Antibody Fv variants against a Vibrio Smr domain-containing protein

The target is an Smr domain-containing protein from Vibrio: MLLESIRAATYEPAIRFKTDVTEARQRVVDFAIAEVRKKAEQGETVTVLTLDHIVNARYRLVDWLRSYFIKEGFSFSVSSTPERVTVIIRW

The starting Fv, numbered sequentially along each chain, is: VH: QVQLVQSGAEVKKPGSSVKVSCKASGGQFSINFIHWVRQAPGQGLEWIGRILPDDGLTNYNQKFKGRATITADKSTSTAYMELSSLRSEDTAVYYCAREQFLSTATLAYWGQGTLVTVSS VL: QIQLTQSPSSLSASVGDRVTITCSASSSVSSMYWYQQKPGKAPKAWIYYASNLESGVPSRFSGSGSGTDYTLTISSLQPEDFATYYCQQHYNGLITFGGGTKVEIK

Folding the sequences together gives this model.
Amino acid sequence: MLLESIRAATYEPAIRFKTDVTEARQRVVDFAIAEVRKKAEQGETVTVLTLDHIVNARYRLVDWLRSYFIKEGFSFSVSSTPERVTVIIRW
Amino acid sequence: QVQLVQSGAEVKKPGSSVKVSCKASGGQFSINFIHWVRQAPGQGLEWIGRILPDDGLTNYNQKFKGRATITADKSTSTAYMELSSLRSEDTAVYYCAREQFLSTATLAYWGQGTLVTVSS
Amino acid sequence: QIQLTQSPSSLSASVGDRVTITCSASSSVSSMYWYQQKPGKAPKAWIYYASNLESGVPSRFSGSGSGTDYTLTISSLQPEDFATYYCQQHYNGLITFGGGTKVEIK
């Protein structure tokens, strides 16, 4: 049906972007958890992550990380330069 | 498990163009930068540029501005690097590489390399 | 544009030796990455964020440094460590590699 085809073409880019956002956020949390565990096993109480500004802006990764780690009881801070975004997670 | 498989070796004449392909498997293609790096015989690594397949955003080494074009096809999970106006000094192994994760700039996954020979 | 100078460009060492490779940036960088490359092979990611070893990298390897000066150290050189090592930095979507340091057996 033509209308259904037109609507699918209209909304398909937004659906694909939403899927990519969900995947990116899932992976950044998983990566951060793995780094926390690695540092904890080494006797450390802090880990540092560096994120690309373009990817962070596109997927809102820092905001997502902050929400997760604050909810889990970690200390969370961000340092940003024009070149990069640095996340500091303490426990 | 991420794998990058590149197209085969090429022999080109000066002034022509070459297009190297890089098919990715085992990971989310759209959200990870694909980089291109070359290495002339006996020389070091030289970064050409990168692409985010999601929206086609690219960054290039200024040295290659105007000659290199990096593209990606999400439907086939394949990235491409085209180099035009070839010269003998463009003879090199061309690698594609993917970042370990999103934005760490660590090139964790590498293709096998594609030898491009430019000779008259 | 940030330039990376590796030193030395090559070195010869014996199994068991302590080896130190330096990478100097033309201006301050936030971190440094290291790669190992053996002849005929693609580079392998080795060290990230200056001091973190990639999975599978032996504990005899270490990285350190900040600002403009970074090092890769092998505490007791092994036969499988003969390779070329590259440093790399990332600045605002742009990547620069050092010129490489070839480590050879004496």
């Amino acid at each position: 049906m033509l209308l259904e085809s037109i609507r699918a073409a209209t909304y398909e880019p937004a659906i694909r972007f939403k899927t990519d956002v969900t995947e990116a956020r899932q992976r950044v949390v998983d990566f951060a958890i793995a780094e926390v565990r690695k540092k904890a096993e080494q006797g450390e109480t802090v880990t540092v992550l560096t994120l690309d500004h373009i990817v962070n802006a596109r997927y809102r990764l820092v905001d997502w990380l902050r929400s997760y780690f604050i909810k889990e009881g970690f200390s969370f801070s961000v340092s940003s330069t024009p070149e990069r975004v640095t996340v500091i997670i303490r426990w | 498990q991420v794998q990058l498989v590149q197209s085969g070796a090429e022999v080109k004449k000066p002034g022509s163009s070459v297009k190297v392909s890089c098919k990715a498997s085992g990971g989310q293609f759209s959200i990870n930068f694909i980089h291109w790096v070359r290495q002339a015989p006996g020389q070091g690594l030289e970064w050409i540029g990168r692409i985010l397949p999601d929206d086609g955003l690219t960054n290039y080494n200024q040295k290659f501005k105007g000659r290199a074009t990096i593209t990606a096809d999400k439907s086939t999970s394949t990235a491409y690097m085209e180099l035009s106006s070839l010269r003998s000094e463009d003879t090199a192994v061309y690698y594609c590489a993917r970042e370990q994760f999103l934005s760490t700039a660590t090139l964790a996954y590498w293709g096998q390399g594609t030898l491009v020979t430019v000779s008259s | 544009q940030i330039q990376l100078t590796q030193s030395p460009s090559s070195l010869s060492a014996s199994v068991g030796d302590r080896v130190t490779i330096t990478c100097s940036a033309s201006s301050s960088v936030s971190s440094m990455y290291w790669y190992q490359q053996k002849p005929g092979k693609a580079p392998k990611a080795w060290i990230y964020y200056a001091s973190n070893l990639e999975s599978g990298v032996p504990s005899r390897f270490s990285g350190s440094g900040s600002g403009t000066d970074y090092t890769l150290t092998i505490s007791s050189l092994q036969p499988e460590d003969f390779a070329t090592y590259y440093c790399q930095q990332h600045y605002n979507g742009l990547i620069t590699f050092g010129g490489g340091t070839k480590v050879e057996i004496k």

Nothing here has been assayed, and all structures and effects on binding are model predictions.

In trial 1, changing heavy Ile31 to Asn lowers predicted affinity relative to the starting design, which remains the template (the best design so far). The isoleucine, in CDR-H1, rests against target Asp20, Glu23, Ala24 and Tyr59. The variant cannot be placed reliably, but a polar amide plausibly fills this patch less well.

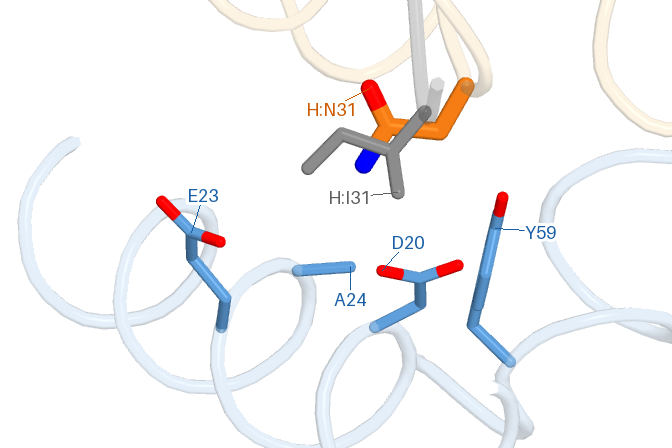
Heavy Ile31 to Asn, with the old side chain gray, the new one orange, and target Asp20, Glu23, Ala24 and Tyr59 blue. Dashes in these pictures mark polar contacts in a single prediction; a bond that most other predictions lack is treated as absent in the text.

In trial 2, the heavy Gln28 to Ser variant is predicted to bind more strongly, and it becomes the template. At this CDR-H1 position glutamine only leans on target Glu23, whereas serine hydrogen-bonds to both Glu23 and Arg27. A short polar residue appears to suit this charged helical surface.

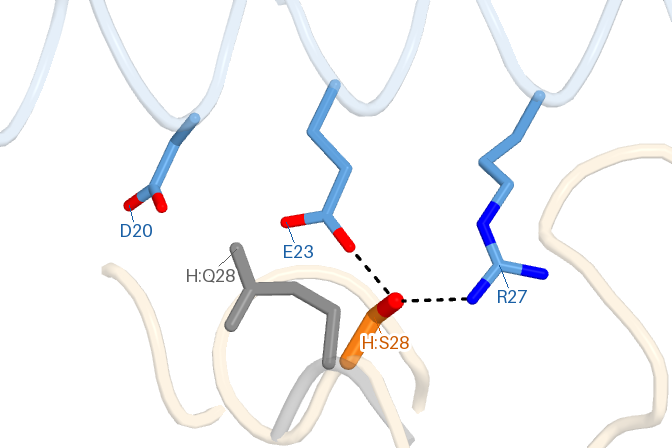
Heavy Gln28 to Ser, with target Asp20, Glu23 and Arg27.

Trial 3 combines heavy Asp54 to Gly, heavy Ser103 to Asp and light Tyr49 to Val. The computed verdict is reduced binding, and the template stands. Heavy Gly54 forfeits a salt bridge to target Arg58 and a hydrogen bond to Tyr59, while light Val49 loses the tyrosine's bond to the target Thr50 backbone. Heavy Asp103 trades contacts with target Phe31 and Arg84 for a hydrogen bond to Thr50. Any of these could contribute.

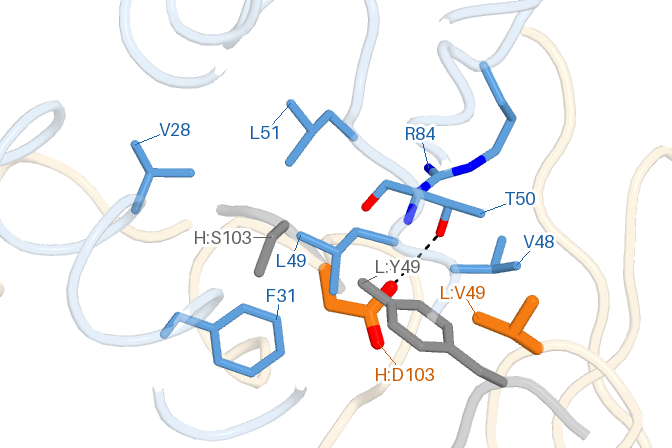
Heavy Ser103 to Asp and light Tyr49 to Val, with target Phe31, Leu49, Thr50 and Arg84.

In trial 4, light Tyr49 to Ser with light Tyr91 to Leu gives lower predicted affinity and is not kept. Serine loses the CDR-L2 tyrosine's hold on target Leu49 and Thr50, while leucine in CDR-L3 still lies against target Glu83. This suggests that light position 49 needs reach, although neither change is tested alone.

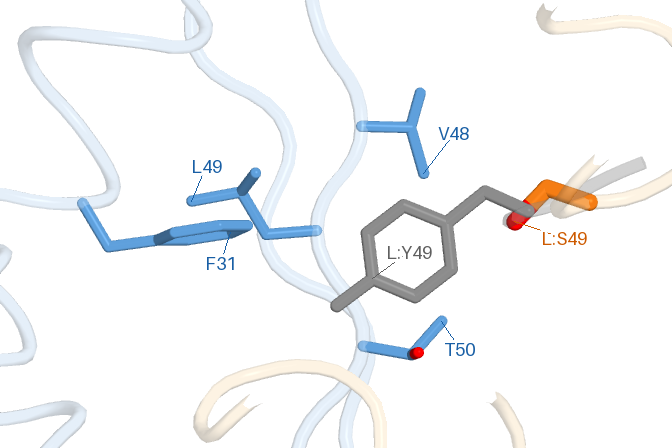
Light Tyr49 to Ser, with target Val48, Leu49 and Thr50.

In trial 5, the light Tyr48 to Asn variant is expected to bind far less strongly and is discarded. This framework tyrosine hydrogen-bonds to target Glu35 and Lys38. The variant has no dependable pose, but asparagine is presumably too short to make the same bonds.

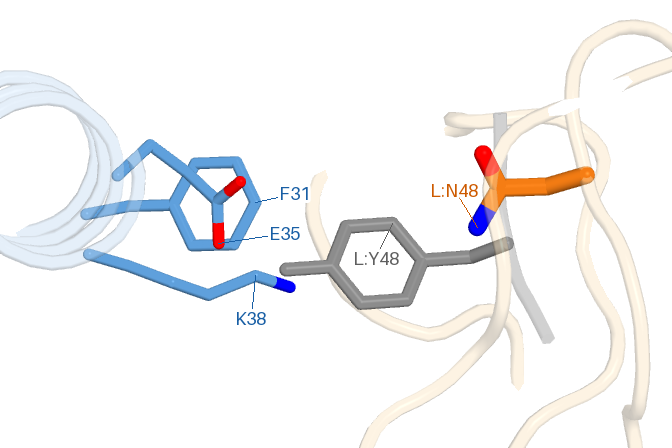
Light Tyr48 to Asn, with target Phe31, Glu35 and Lys38.

Trial 6 changes heavy Arg50 to Ser, Leu52 to Trp and Leu57 to Met, all in CDR-H2. The modelled verdict is greatly reduced binding, so the template stays. There, heavy Arg50 forms a salt bridge with target Asp52, heavy Leu52 grazes target Val55, Arg58 and Tyr59, and heavy Leu57 meets target Ile54. Losing the charge pair and crowding by tryptophan are both possible causes, but the variant's placement is uncertain.

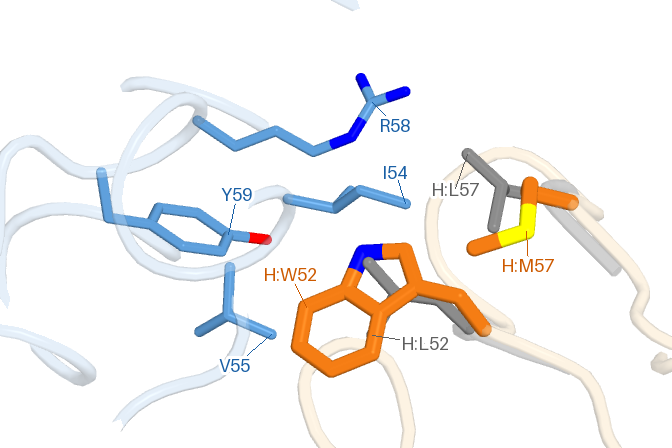
Heavy Leu52 to Trp and Leu57 to Met, with target Ile54, Val55, Arg58 and Tyr59.

In trial 7, heavy Phe101 to Leu with heavy Ser103 to Phe gives similar predicted affinity and is not adopted. These CDR-H3 residues partly exchange roles: position 101 moves from target Ala24, Arg27 and Val28 to Phe31, while position 103 adds target Val28 and Leu51. Heavy Ser28 also loses its bond to target Arg27, so gains and losses may cancel.

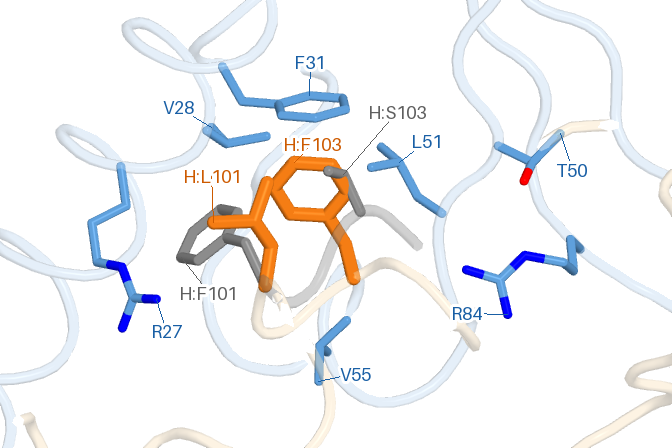
Heavy Phe101 to Leu and Ser103 to Phe, with target Arg27, Val28, Phe31 and Leu51.

In trial 8, the heavy Leu57 to Thr variant is predicted to bind more strongly and becomes the template. Both side chains sit against target Ile54, and heavy Leu102 loses contact with target Leu61. The contacts do not explain the gain.

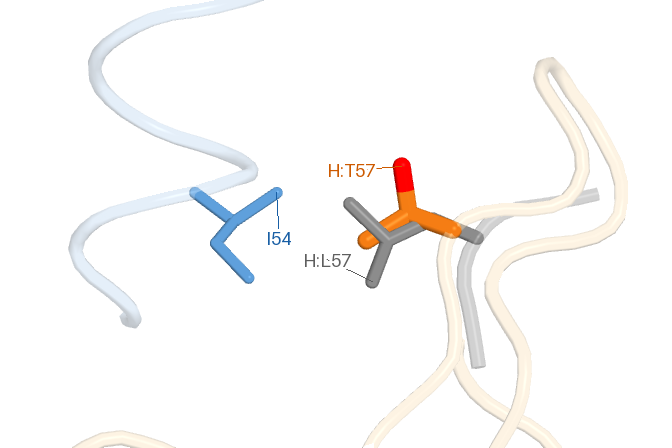
Heavy Leu57 to Thr, with target Ile54.

Trial 9 changes heavy Asn32 to Tyr, Phe33 to Met and Phe101 to Leu. The computed verdict is improved binding, and all three are carried forward. Heavy Phe101 only brushes target Phe31 in the template, whereas leucine settles on the nonpolar target pair Ala24 and Val28. Heavy Met33 keeps target Ile54 and Val55 but leaves Asp52, and heavy Tyr32 just reaches target Arg27. Heavy Glu99 also gains a salt bridge to target Arg84. A better hydrophobic fit is plausible, but the credit belongs to the set.

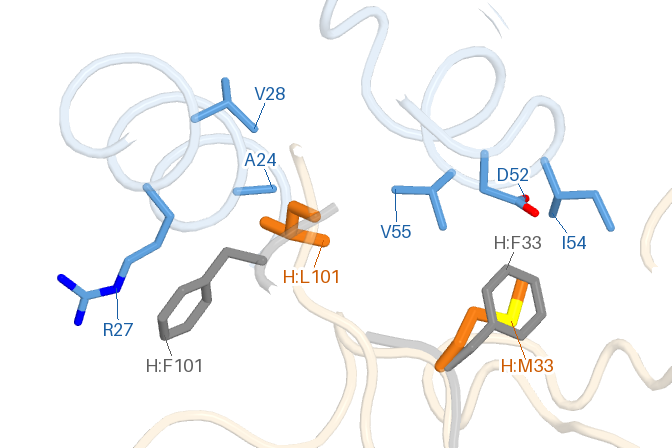
Heavy Phe101 to Leu and Phe33 to Met, with the old binder laid onto the new pose beside target Ala24, Val28, Ile54 and Val55.

In trial 10, heavy Leu102 to Gly with heavy Thr104 to Gln gives higher predicted affinity and supplies the next template. The leucine's broad hydrophobic contact, including target Val28, Phe31 and Leu51, disappears. Instead, heavy Gly102 and Gln104 form main-chain hydrogen bonds with the backbone of target Thr50, in a strand. Where threonine touches target Phe31 and Glu35, glutamine lies along Thr50 to Asp52 and hydrogen-bonds to Asp52. Glycine's flexibility and glutamine's polar reach may together let the loop pair with the strand.

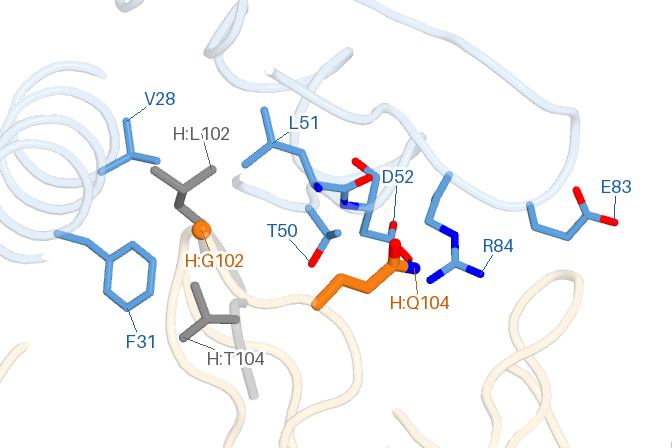
Heavy Leu102 to Gly and Thr104 to Gln, with target Phe31, Thr50, Leu51 and Asp52.

In trial 11, the variant with heavy Gln100 to Glu, Gly102 to Leu and Gln104 to Ile is expected to bind less strongly and is set aside. Leucine regains much of its hydrophobic contact, but heavy positions 102 and 104 lose their hydrogen bonds to the target, and heavy Glu100 scarcely reaches target Phe31. Nonpolar packing seems a poor substitute for the backbone pairing.

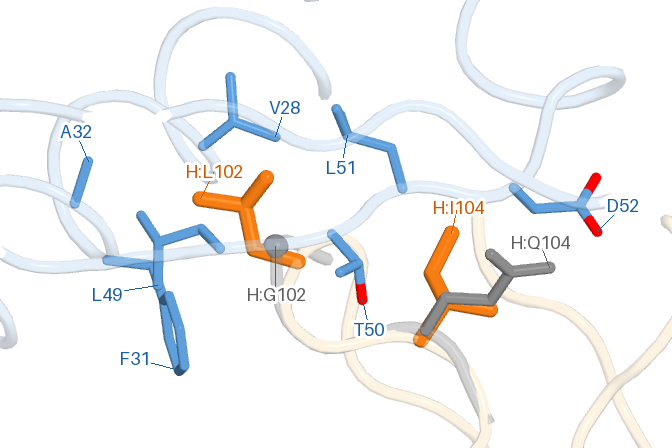
Heavy Gly102 to Leu and Gln104 to Ile, with target Val28, Phe31, Thr50 and Asp52.

In trial 12, the modelled verdict on heavy Ile31 to Leu is greatly reduced binding, and isoleucine stays. Leucine touches the same target residues, so its own contacts do not explain the drop. However, heavy Ser28 loses packing against target Glu23, as does heavy Asp54 against target Arg58 and Tyr59. The altered branching may unsettle these neighbours.

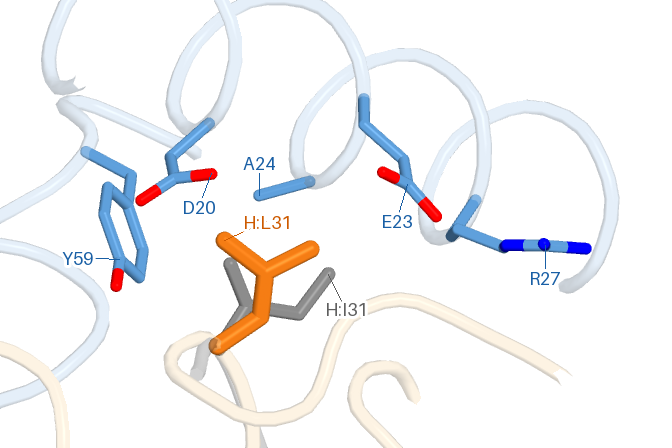
Heavy Ile31 to Leu, with target Asp20, Glu23, Ala24 and Tyr59.

In trial 13, heavy Gln104 to Arg with light Tyr48 to Lys gives far lower predicted affinity and is not kept. Both original residues hydrogen-bond to the target, and lysine could bring a like charge near target Lys38. With no reliable pose for the variant, the cause remains uncertain.

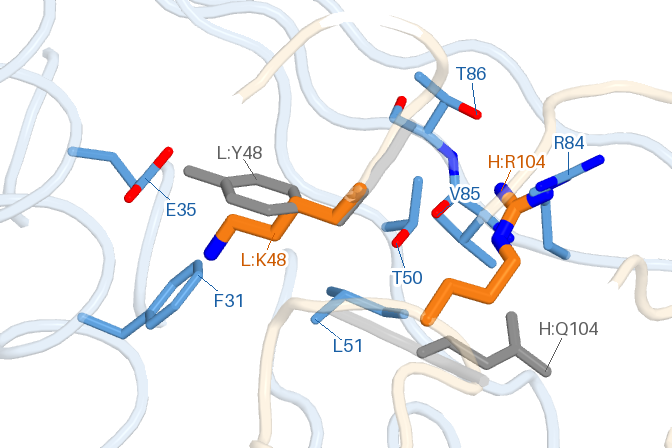
Heavy Gln104 to Arg and light Tyr48 to Lys, laid onto the template's pose beside target Phe31, Glu35 and Thr50.

In trial 14, the light Glu54 to Asp variant is predicted to bind about as strongly as the template, which is retained. The CDR-L2 glutamate only skims target Lys38 and the shorter aspartate makes no lasting contact, so little seems to be at stake.

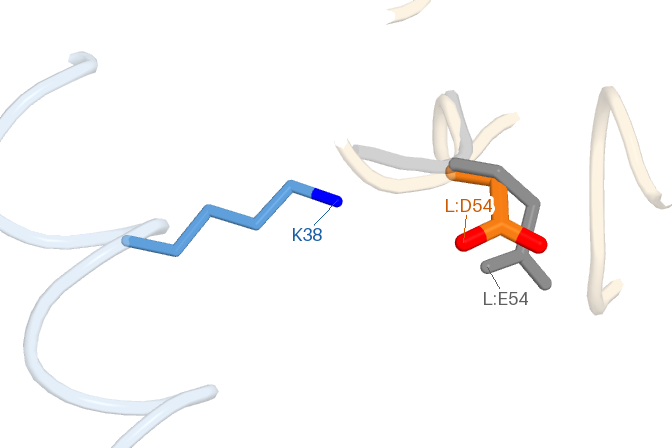
Light Glu54 to Asp, with target Lys38.

In trial 15, the computed verdict on heavy Ser103 to Asn is essentially unchanged binding, and serine stays. Both residues touch target Phe31 and pair with target Thr50 through the main chain. That may explain the tolerance, even though heavy Gln100 leaves target Phe31 and heavy Gln104 loses a bond to target Asp52.

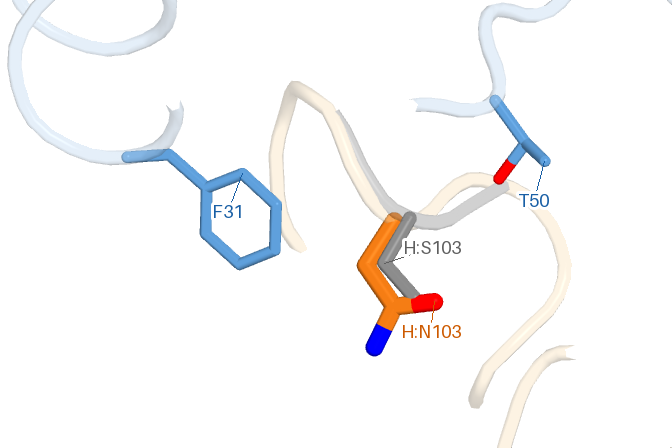
Heavy Ser103 to Asn, with target Phe31 and Thr50.

In trial 16, heavy Ser28 to Gln with heavy Asp54 to Ser gives far lower predicted affinity, and the template stands. Heavy Ser54 hydrogen-bonds to target Arg58 and Tyr59 but cannot form the salt bridge. Heavy position 28 shifts its hydrogen bond from target Glu23 to Asp20, and heavy Gln104 loses a bond to target Asp52. Glutamine at heavy 28 already trails serine in trial 2, so the missing charge may be only part of the cause.

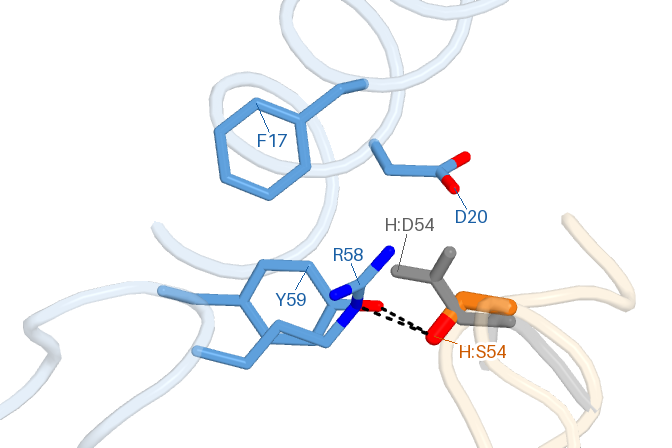
Heavy Asp54 to Ser, with target Asp20, Arg58 and Tyr59.

The best design overall is that of trial 10, predicted to bind far better than the start. It carries heavy Ser28, Tyr32, Met33, Thr57, Leu101, Gly102 and Gln104, with the light chain unchanged: VH: QVQLVQSGAEVKKPGSSVKVSCKASGGSFSIYMIHWVRQAPGQGLEWIGRILPDDGTTNYNQKFKGRATITADKSTSTAYMELSSLRSEDTAVYYCAREQLGSQATLAYWGQGTLVTVSS VL: QIQLTQSPSSLSASVGDRVTITCSASSSVSSMYWYQQKPGKAPKAWIYYASNLESGVPSRFSGSGSGTDYTLTISSLQPEDFATYYCQQHYNGLITFGGGTKVEIK

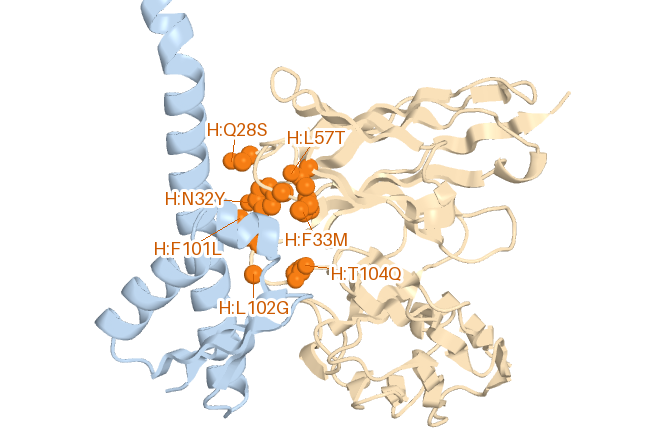
The final complex, with the target pale blue, the binder pale orange and side chains that differ from the start as orange spheres.

The predictions favor a CDR-H3 that pairs its backbone with target Thr50, using glycine at heavy 102 together with glutamine at 104, while heavy 103 tolerates serine or asparagine. Against the target helices they favor serine at heavy 28, specifically isoleucine at heavy 31, and flexible nonpolar residues at heavy 33 and 101, which are favored as a set with heavy Tyr32. The preferred interface also matches charges, with heavy Arg50 facing target Asp52 and heavy Asp54 and Asp55 facing target Arg58, and it keeps tyrosines at light 48 and 49. The predictions disfavor Asn or Leu at heavy 31, replacement of light Tyr48, and combinations that shorten light Tyr49, remove the salt bridges of heavy Arg50 or Asp54, or trade the backbone pairing for hydrophobic bulk.